Nanobody variants against a Helicobacter FkbM family methyltransferase

The target was an FkbM family methyltransferase from Helicobacter, possibly a single domain of the protein. Its binding site was a largely hydrophobic surface where a helix met strands and neighbouring loops.

Target sequence: MIDCGAYDGDTCLEFVRYVPEYEKIYALEPDSKLVPQLIENTKHLRCEVIPKGASHTKEIIYFAEENSGTSRISENNGIALEYDSIDNILKTNSMNMGGGHKNNSKPVSFIKIDIEGGELNALKGAKETITTYRPKLAICMYHRREDFITLPQFILSLNPHYKLYLRNRNPLAEDTILFAINDT

Starting nanobody (VHH) sequence: DVQLVESGGGLVQPGGSLRLSCAASGFTFSDYNMSWFRQAPGKEREFIGAILHNGRITYYAVSEKGRFTISRDNSKNTLYLQMNSLRPEDTAVYYCAAIDKKSNYIFEEAVDYWGQGTLVTVSS

The two are predicted to dock like this:
């Protein structure tokens, strides 16, 4: 499982309840304030916490805290958040485990993406993983208006056999999750 | 006048199949996302699935898990719902709904036009 936007590990804990035979979890969380609690909450699991966000490529983004009284995004006042692609993260971990040989990656069965409007970029950075393993996808669709069109278009461009399912817990459609499941 | 008219409902045994149709008139069908909803007795209306105005993207409620297929024919102004492996819990009034494509939504709060509904009963 790959958990993008892991926060305190709630999704990791829920996943283990329903899939007790899991092999490994990668929990991605770029916010260093959340990482200690995430590690503590998942220390009893086969979980690797990665202090990075998912994006289309390796990048660093700077954010200001809301109540700091400064402009958003500043190197002097900002928190540096590190991002990388899922494809690159998995290659790096495979090399570390497999002595530097490619294609020693474990199959990926499930990817969750809840990253505050970076969902399309995270999918672009997972192109090789999705094409190779055809995992189940759970993607938050309420962060951007265009997500309703652009996310399914990209997913179906990688694999037209994905079936798209929606769960909406809020009548205002503010809590919509897209599930993509390979139906071959 | 705008009309959405569902048909194809009826009594079917568990494990059976039905195909529902929704005939549209009084608006430009290809400008609308189309959704299916159902309402069982004593329950709230629930989303079943949707197909976007151009037919290229189809969404389903998680609860359906591949039993249902939504299609549309813009040349006939008709929306379809193919239901397979029907169960007693699928018993409900089924509604088609039209949503202006500009809203970029497919859920109940964005519905511009509702059909009258067609009853599906799944019983031994």
């Amino acid at each position: 499982m790959i958990d993008c936007g892991a926060y305190d590990g709630d999704t990791c804990l829920e996943f283990v309840r329903y899939v007790p035979e899991y092999e490994k979890i990668y929990a991605l969380e770029p916010d260093s304030k959340l990482v200690p609690q995430l590690i503590e909450n998942t220390k009893h699991l086969r979980c690797e916490v990665i202090p990075k966000g998912a994006s289309h490529t390796k990048e660093i983004i700077y954010f200001a805290e809301e109540n700091s009284g400064t402009s958003r995004i500043s190197e002097n006042n900002g928190i540096a958040l590190e991002y990388d692609s899922i494809d690159n993260i998995l290659k790096t971990n495979s090399m570390n485990m497999g002595g530097g040989h490619k294609n020693n990656s474990k199959p990926v069965s499930f990817i969750k993406i809840d990253i505050e409007g970076g969902e399309l970029n995270a999918l672009k950075g997972a192109k090789e993983t999705i094409t190779t393993y055809r995992p189940k996808l759970a993607i938050c669709m309420y962060h951007r208006r265009e997500d309703f069109i652009t996310l399914p278009q990209f997913i179906l461009s990688l694999n037209p056999h994905y079936k798209l399912y929606l769960r909406n817990r809020n009548p205002l459609a503010e809590d919509t999750i897209l599930f993509a499941i390979n139906d071959t | 006048d705008v009309q959405l008219v569902e048909s194809g409902g009826g009594l079917v045994q568990p494990g059976g199949s039905l195909r529902l149709s929704c005939a549209a008139s009084g608006f430009t069908f290809s400008d609308y996302n189309m959704s299916w909803f159902r309402q069982a007795p004593g329950k709230e209306r629930e989303f079943i699935g949707a197909i976007l105005h151009n037919g290229r993207i189809t969404y389903y409620a998680v609860s359906e898990k591949g039993r249902f297929t939504i299609s549309r024919d813009n040349s006939k102004n008709t929306l379809y719902l193919q239901m397979n492996s029907l169960r007693p819990e699928d018993t409900a009034v089924y509604y088609c709904a039209a949503i202006d494509k500009k809203s970029n939504y497919i859920f109940e709060e964005a519905v511009d036009y509702w059909g009258q509904g067609t009853l599906v009963t799944v019983s031994s």

All structures and binding effects were predicted by computation rather than measured. Numbering ran sequentially along each chain, without an antibody scheme.

The target's helix supplied F148, I149 and P152, a strand supplied L164 to R167, and the loops included R145, N168, A173 and T176. In the starting model, binder framework residues Y60 and V62 formed backbone hydrogen bonds with that strand, while CDR2 and CDR3 covered the surface beside it. Each variant was built on and compared with the incumbent, the best design up to that point.

Variant 1. Y59V replaced a CDR2 tyrosine that lay against target P152, L164, L166 and L178 and hydrogen-bonded to the backbone of F148. The predicted change in binding was a large decrease. No reliable binding mode emerged. Valine was probably too short to fill the space between helix and strands, and it had no hydroxyl for the hydrogen bond.

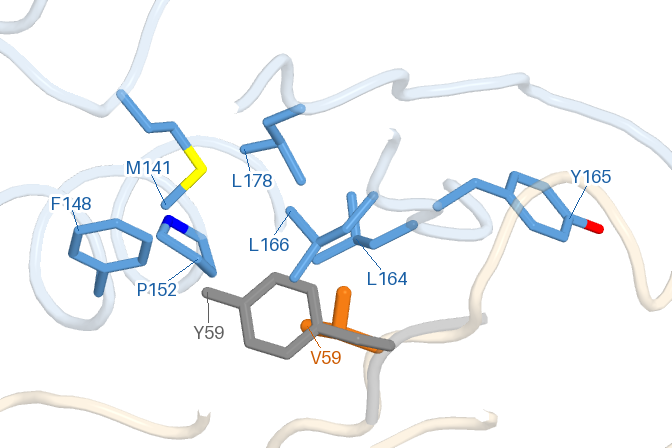
Binder Y59V, with the old side chain in gray, the new one in orange, and target residues including F148, P152, L164 and L166 in blue. These views use one predicted model apiece and draw its polar contacts as dashes; the text goes by what most predictions agree on, which may be fewer bonds.

Variant 2. S103N/I106L/F107R changed CDR3, where the S103 backbone hydrogen-bonded to target R145, I106 rested on target F148, and F107 met target L166 and T176. Together the substitutions were predicted to disfavor binding. The complex was too uncertain to assign new contacts. Putting a charge where a ring had covered a leucine was a plausible cause, though this variant did not isolate it.

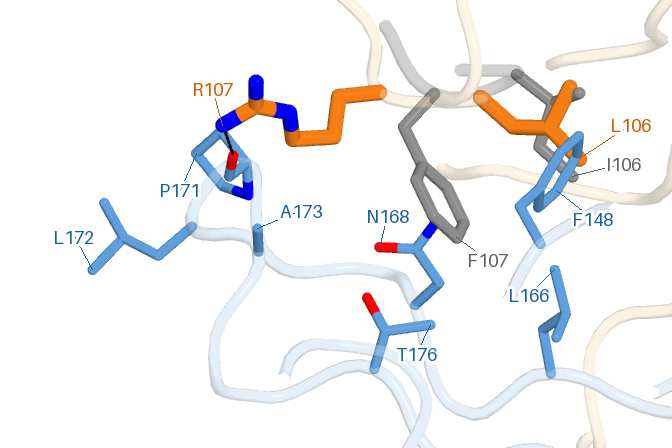
Binder F107R and I106L beside target F148, L166, A173 and T176.

Variant 3. T58Y/I106N altered binder T58, which grazed target L164, and binder I106, the partner of target F148. Modelled affinity fell sharply. The nanobody could not be placed with confidence. A polar asparagine may have suited the target's phenyl ring poorly, or the bulky tyrosine may have disturbed CDR2.

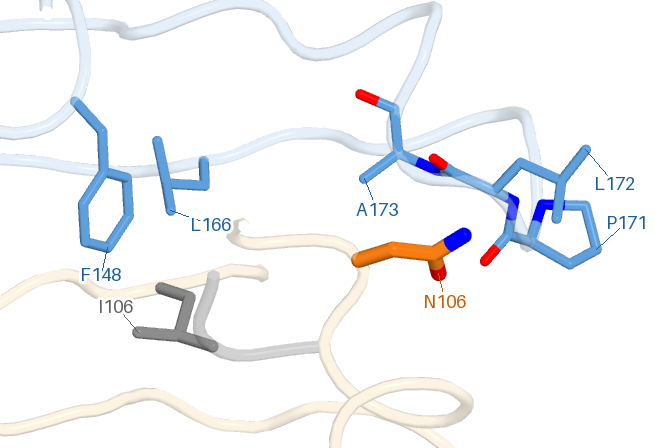
Binder I106N, laid onto the incumbent's pose, near target F148, L166 and A173.

Variant 4. Y59V/Y105D combined the valine at binder position 59, between the target's helix and strands, with replacement of a CDR3 tyrosine that brushed target F148. This variant was expected to bind far less tightly than the incumbent. It gave no dependable pose. Y59V alone had already carried a large penalty, so the aspartate's own effect remained unknown.

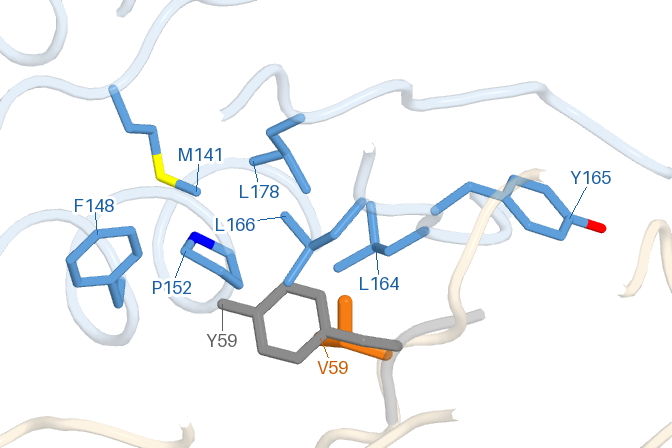
Binder Y59V among target F148, P152, L164, L166 and L178.

Variant 5. Y59G/I106L removed the binder ring that contacted target P152 and the strand leucines, and reshaped the side chain resting on target F148. Computed affinity was down by a wide margin. No clear docking resulted. Glycine was the likelier cause, since it offered neither the tyrosine's bulk nor its hydroxyl, whereas leucine preserved the size and hydrophobicity of isoleucine.

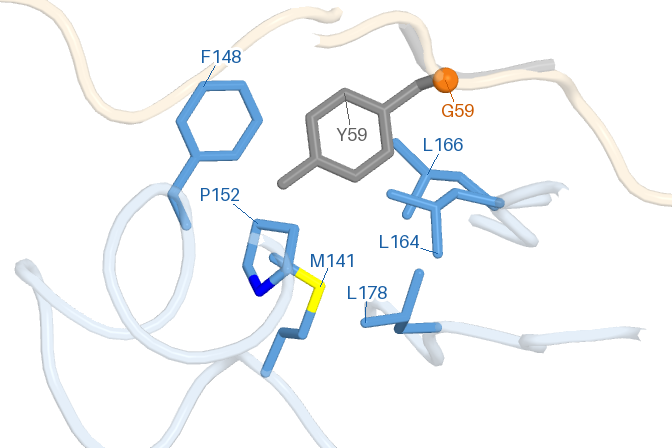
Binder Y59G, superposed on the incumbent's pose, with target M141, F148, P152 and L166.

Variant 6. I106F put an aromatic ring in place of the binder isoleucine that touched target F148. The result was a steep decrease in predicted binding. Although no trustworthy pose was obtained, this single substitution suggested that hydrophobicity was not enough at position 106. The larger, rigid ring probably did not fit.

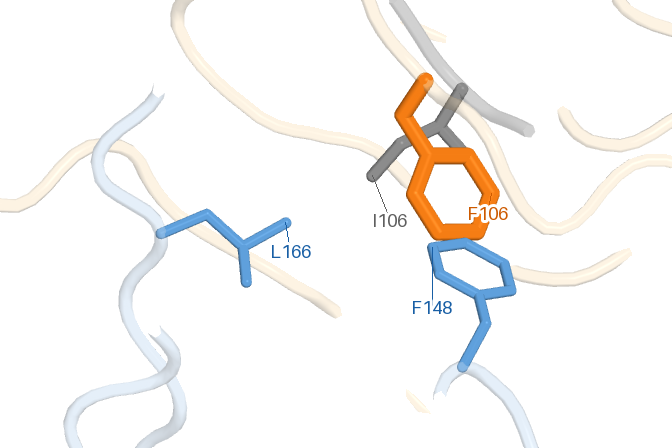
Binder I106F, laid onto the incumbent's pose, next to target F148 and L166.

Variant 7. F107R, on its own, replaced the binder ring lying on target L166 and T176. It strongly disfavored binding in the prediction. The new contacts were unresolved, but a charged, flexible arginine was probably poor cover for this mostly nonpolar patch. The contacts did not explain why variant 2, which included the same substitution, had lost less.

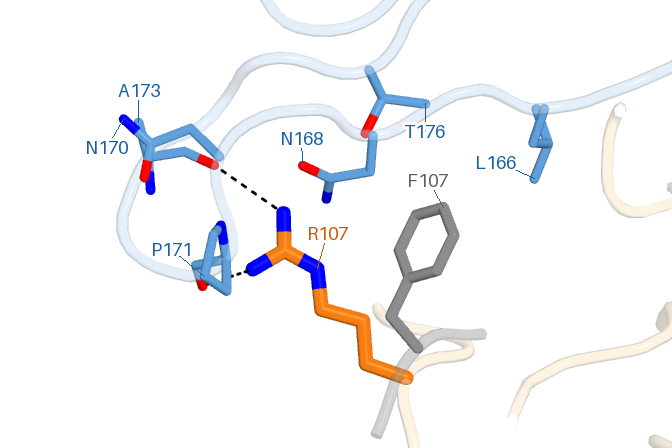
Binder F107R near target L166, N168, A173 and T176.

Variant 8. L52P/I106T/F107G changed binder L52, at the fringe of target F148 and I149, and the CDR3 pair covering target F148, L166 and T176. Predicted affinity decreased greatly. The model settled on no convincing complex. Threonine and glycine removed much of the hydrophobic surface of CDR3, and proline may have distorted CDR2, but their effects could not be separated.

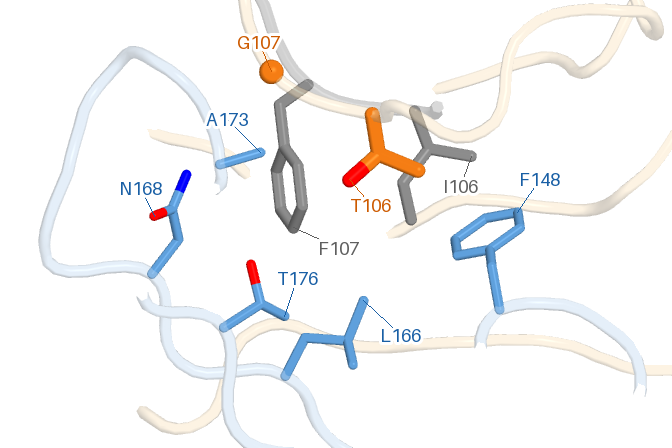
Binder I106T and F107G, superposed on the incumbent's pose, with target F148, L166 and T176.

Variant 9. S103L/E109S replaced binder S103, whose backbone bonded to target R145, and binder E109, which had no persistent target contact. The variant was predicted to bind about as tightly as the incumbent and was not kept. L103 only skimmed R145, and S109 made no lasting contact. The hydrogen bond seemed dispensable, unless the two substitutions had offset each other.

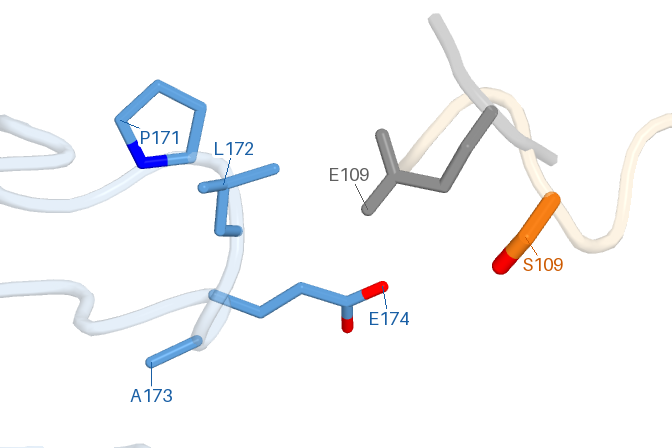
Binder E109S beside the target loop from P171 to E174.

Variant 10. E109W placed a large aromatic side chain at that same position, where the glutamate had no regular target partner. Computed affinity went down markedly. No reliable pose remained, and the old contacts did not explain the loss. Tryptophan may have crowded the nearby target loop or changed the shape of CDR3.

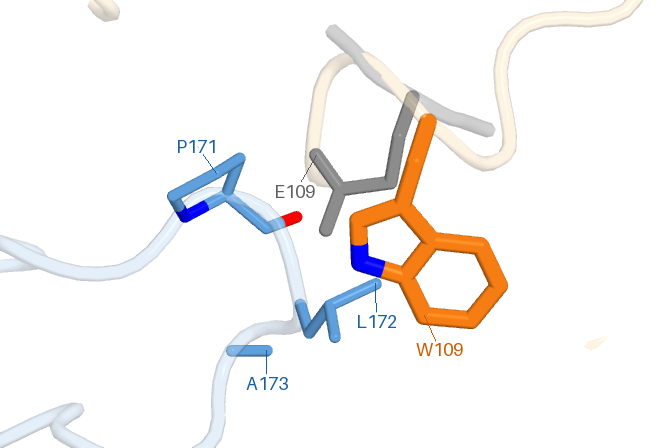
Binder E109W near target P171, L172 and A173.

Variant 11. Y59G/F107M/E109D removed two binder rings that shared target L166, Y59 and F107, and shortened the unengaged E109. The modelled effect on binding was a large decrease. The binding mode was again uncertain. Loss of Y59 could have accounted for this, as every variant lacking it had fared badly, so the methionine and aspartate could not be judged.

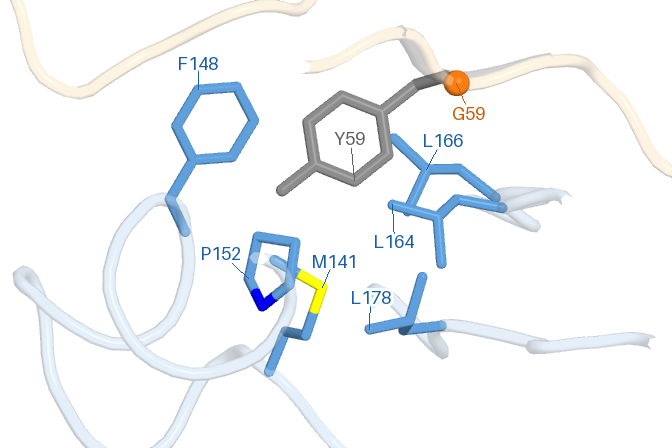
Binder Y59G, laid onto the incumbent's pose, among target F148, P152, L164 and L178.

Variant 12. T58V exchanged a hydroxyl for a methyl group on the CDR2 residue that lightly touched target L164. It was predicted to favor binding, and this variant became the incumbent. V58 touched L164 just as lightly, so the contacts did not explain the gain. Valine may have stabilized the binder strand carrying Y59 and Y60.

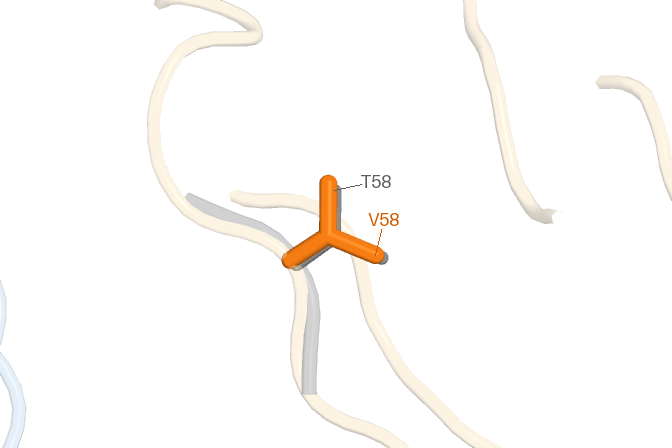
Binder T58V, with no target residue close enough to be drawn.

Variant 13. N104R/F107R was built on the T58V design, in which binder N104 brushed target R145, F148 and I149, and binder F107 lay against target F148, L166 and T176. Predicted affinity decreased, and the incumbent stayed. R104 pressed against target R145, bringing like charges together. R107 left the hydrophobic patch, hydrogen-bonding to the backbone of target L172 and resting on A173. Target F148 also gained packing from binder Y59 and lost it from Y105. Repulsion and the missing ring probably outweighed the new hydrogen bond.

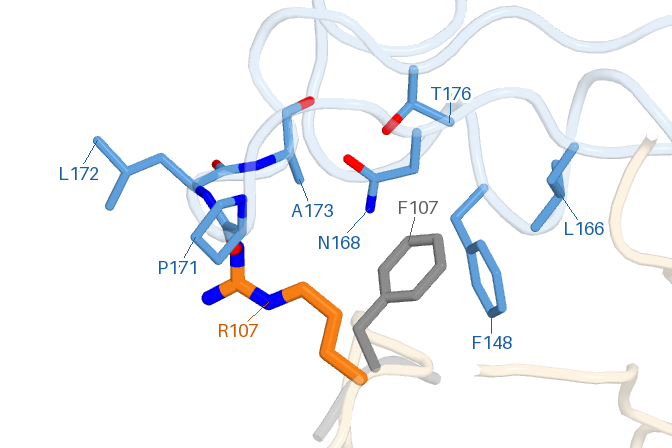
Binder F107R with target F148, L166, L172, A173 and T176.

Variant 14. R56I/E109S removed two peripheral charges from the T58V design, where binder R56 grazed target L156 and binder E109 now just reached target P171 and L172. The variant was expected to bind more tightly and became the incumbent. I56 still only grazed L156, and S109 had no stable contact. Elsewhere, target F148 packed against binder L52 and Y59 in place of Y105 and F107. Binder F107 gained target N168, while binder F47 lost target L166. The benefit may have come from this resettling. E109S had brought no net gain alongside S103L, but neither substitution was tested alone.

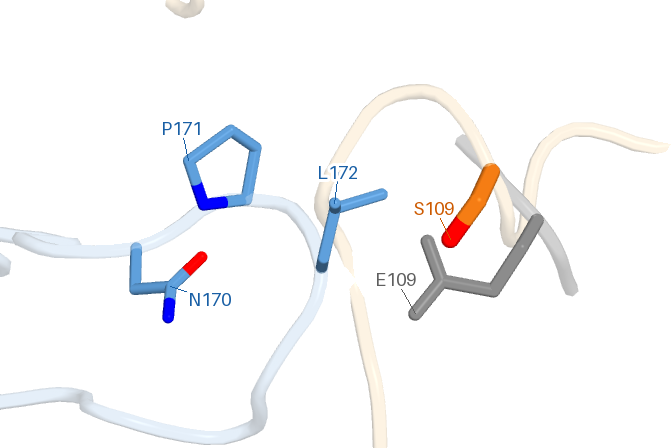
Binder E109S near target N170, P171 and L172.

Variant 15. K101P/Y105H/I106L changed CDR3 of that new incumbent. Binder K101 had no consistent contact, Y105 hydrogen-bonded to target N168 and leaned on E174, and I106 touched target F148 and L166. Computed affinity was up, and all three substitutions were kept. P101 stayed off the target, H105 rested on target A173, and L106 retained F148. The backbone of binder K102 gained a hydrogen bond to target R145, binder F47 regained L166, and binder Y59 shifted its packing from target F148 to M141. Proline may have stiffened the loop in a useful shape, though the gain belonged to the set. It also suggested that the losses in variants 2 and 5 owed more to the substitutions accompanying I106L.

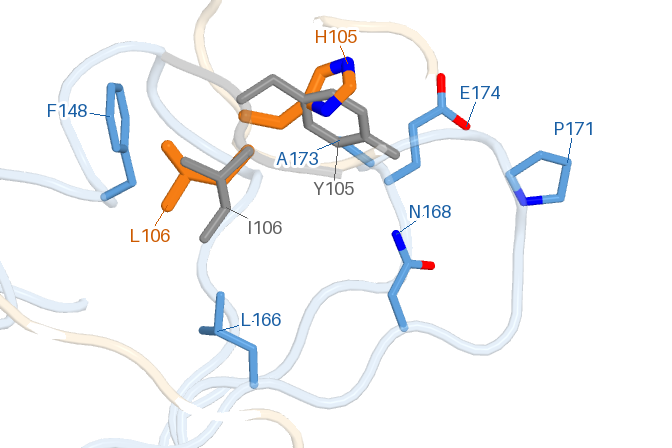
Binder Y105H and I106L beside target F148, L166, N168, A173 and E174.

The best design overall was variant 15, which carried R56I/T58V/K101P/Y105H/I106L/E109S. It was predicted to bind far better than the starting nanobody, with a confidently modelled interface.

Final sequence: DVQLVESGGGLVQPGGSLRLSCAASGFTFSDYNMSWFRQAPGKEREFIGAILHNGIIVYYAVSEKGRFTISRDNSKNTLYLQMNSLRPEDTAVYYCAAIDPKSNHLFESAVDYWGQGTLVTVSS

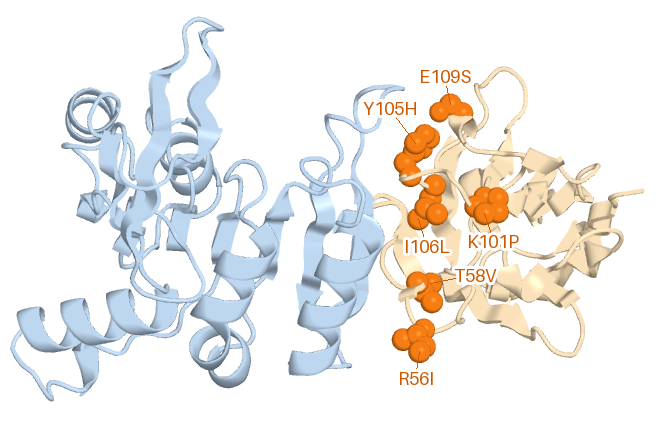
The final complex, with the target in pale blue, the binder in pale orange, and side chains that differ from the start as orange spheres.

The predictions favored a binder that paired its backbone with target L164 and L166 through Y60 and V62, neither of which was varied, and covered the adjacent hydrophobic surface with closely fitting side chains. They favored tyrosine at binder position 59, bridging helix and strands and bonding to the target F148 backbone, isoleucine or leucine at 106 against F148, and phenylalanine at 107 over target L166 and T176. Around this core, valine was preferred at binder position 58, while I56/S109 and P101/H105/L106 were favored as sets. The predictions went against small residues at 59, phenylalanine at 106, arginine at 107 and tryptophan at 109. Less certainly, since these appeared only in combinations, they also disfavored polar residues at 106, tyrosine at 58 and a positive charge beside target R145.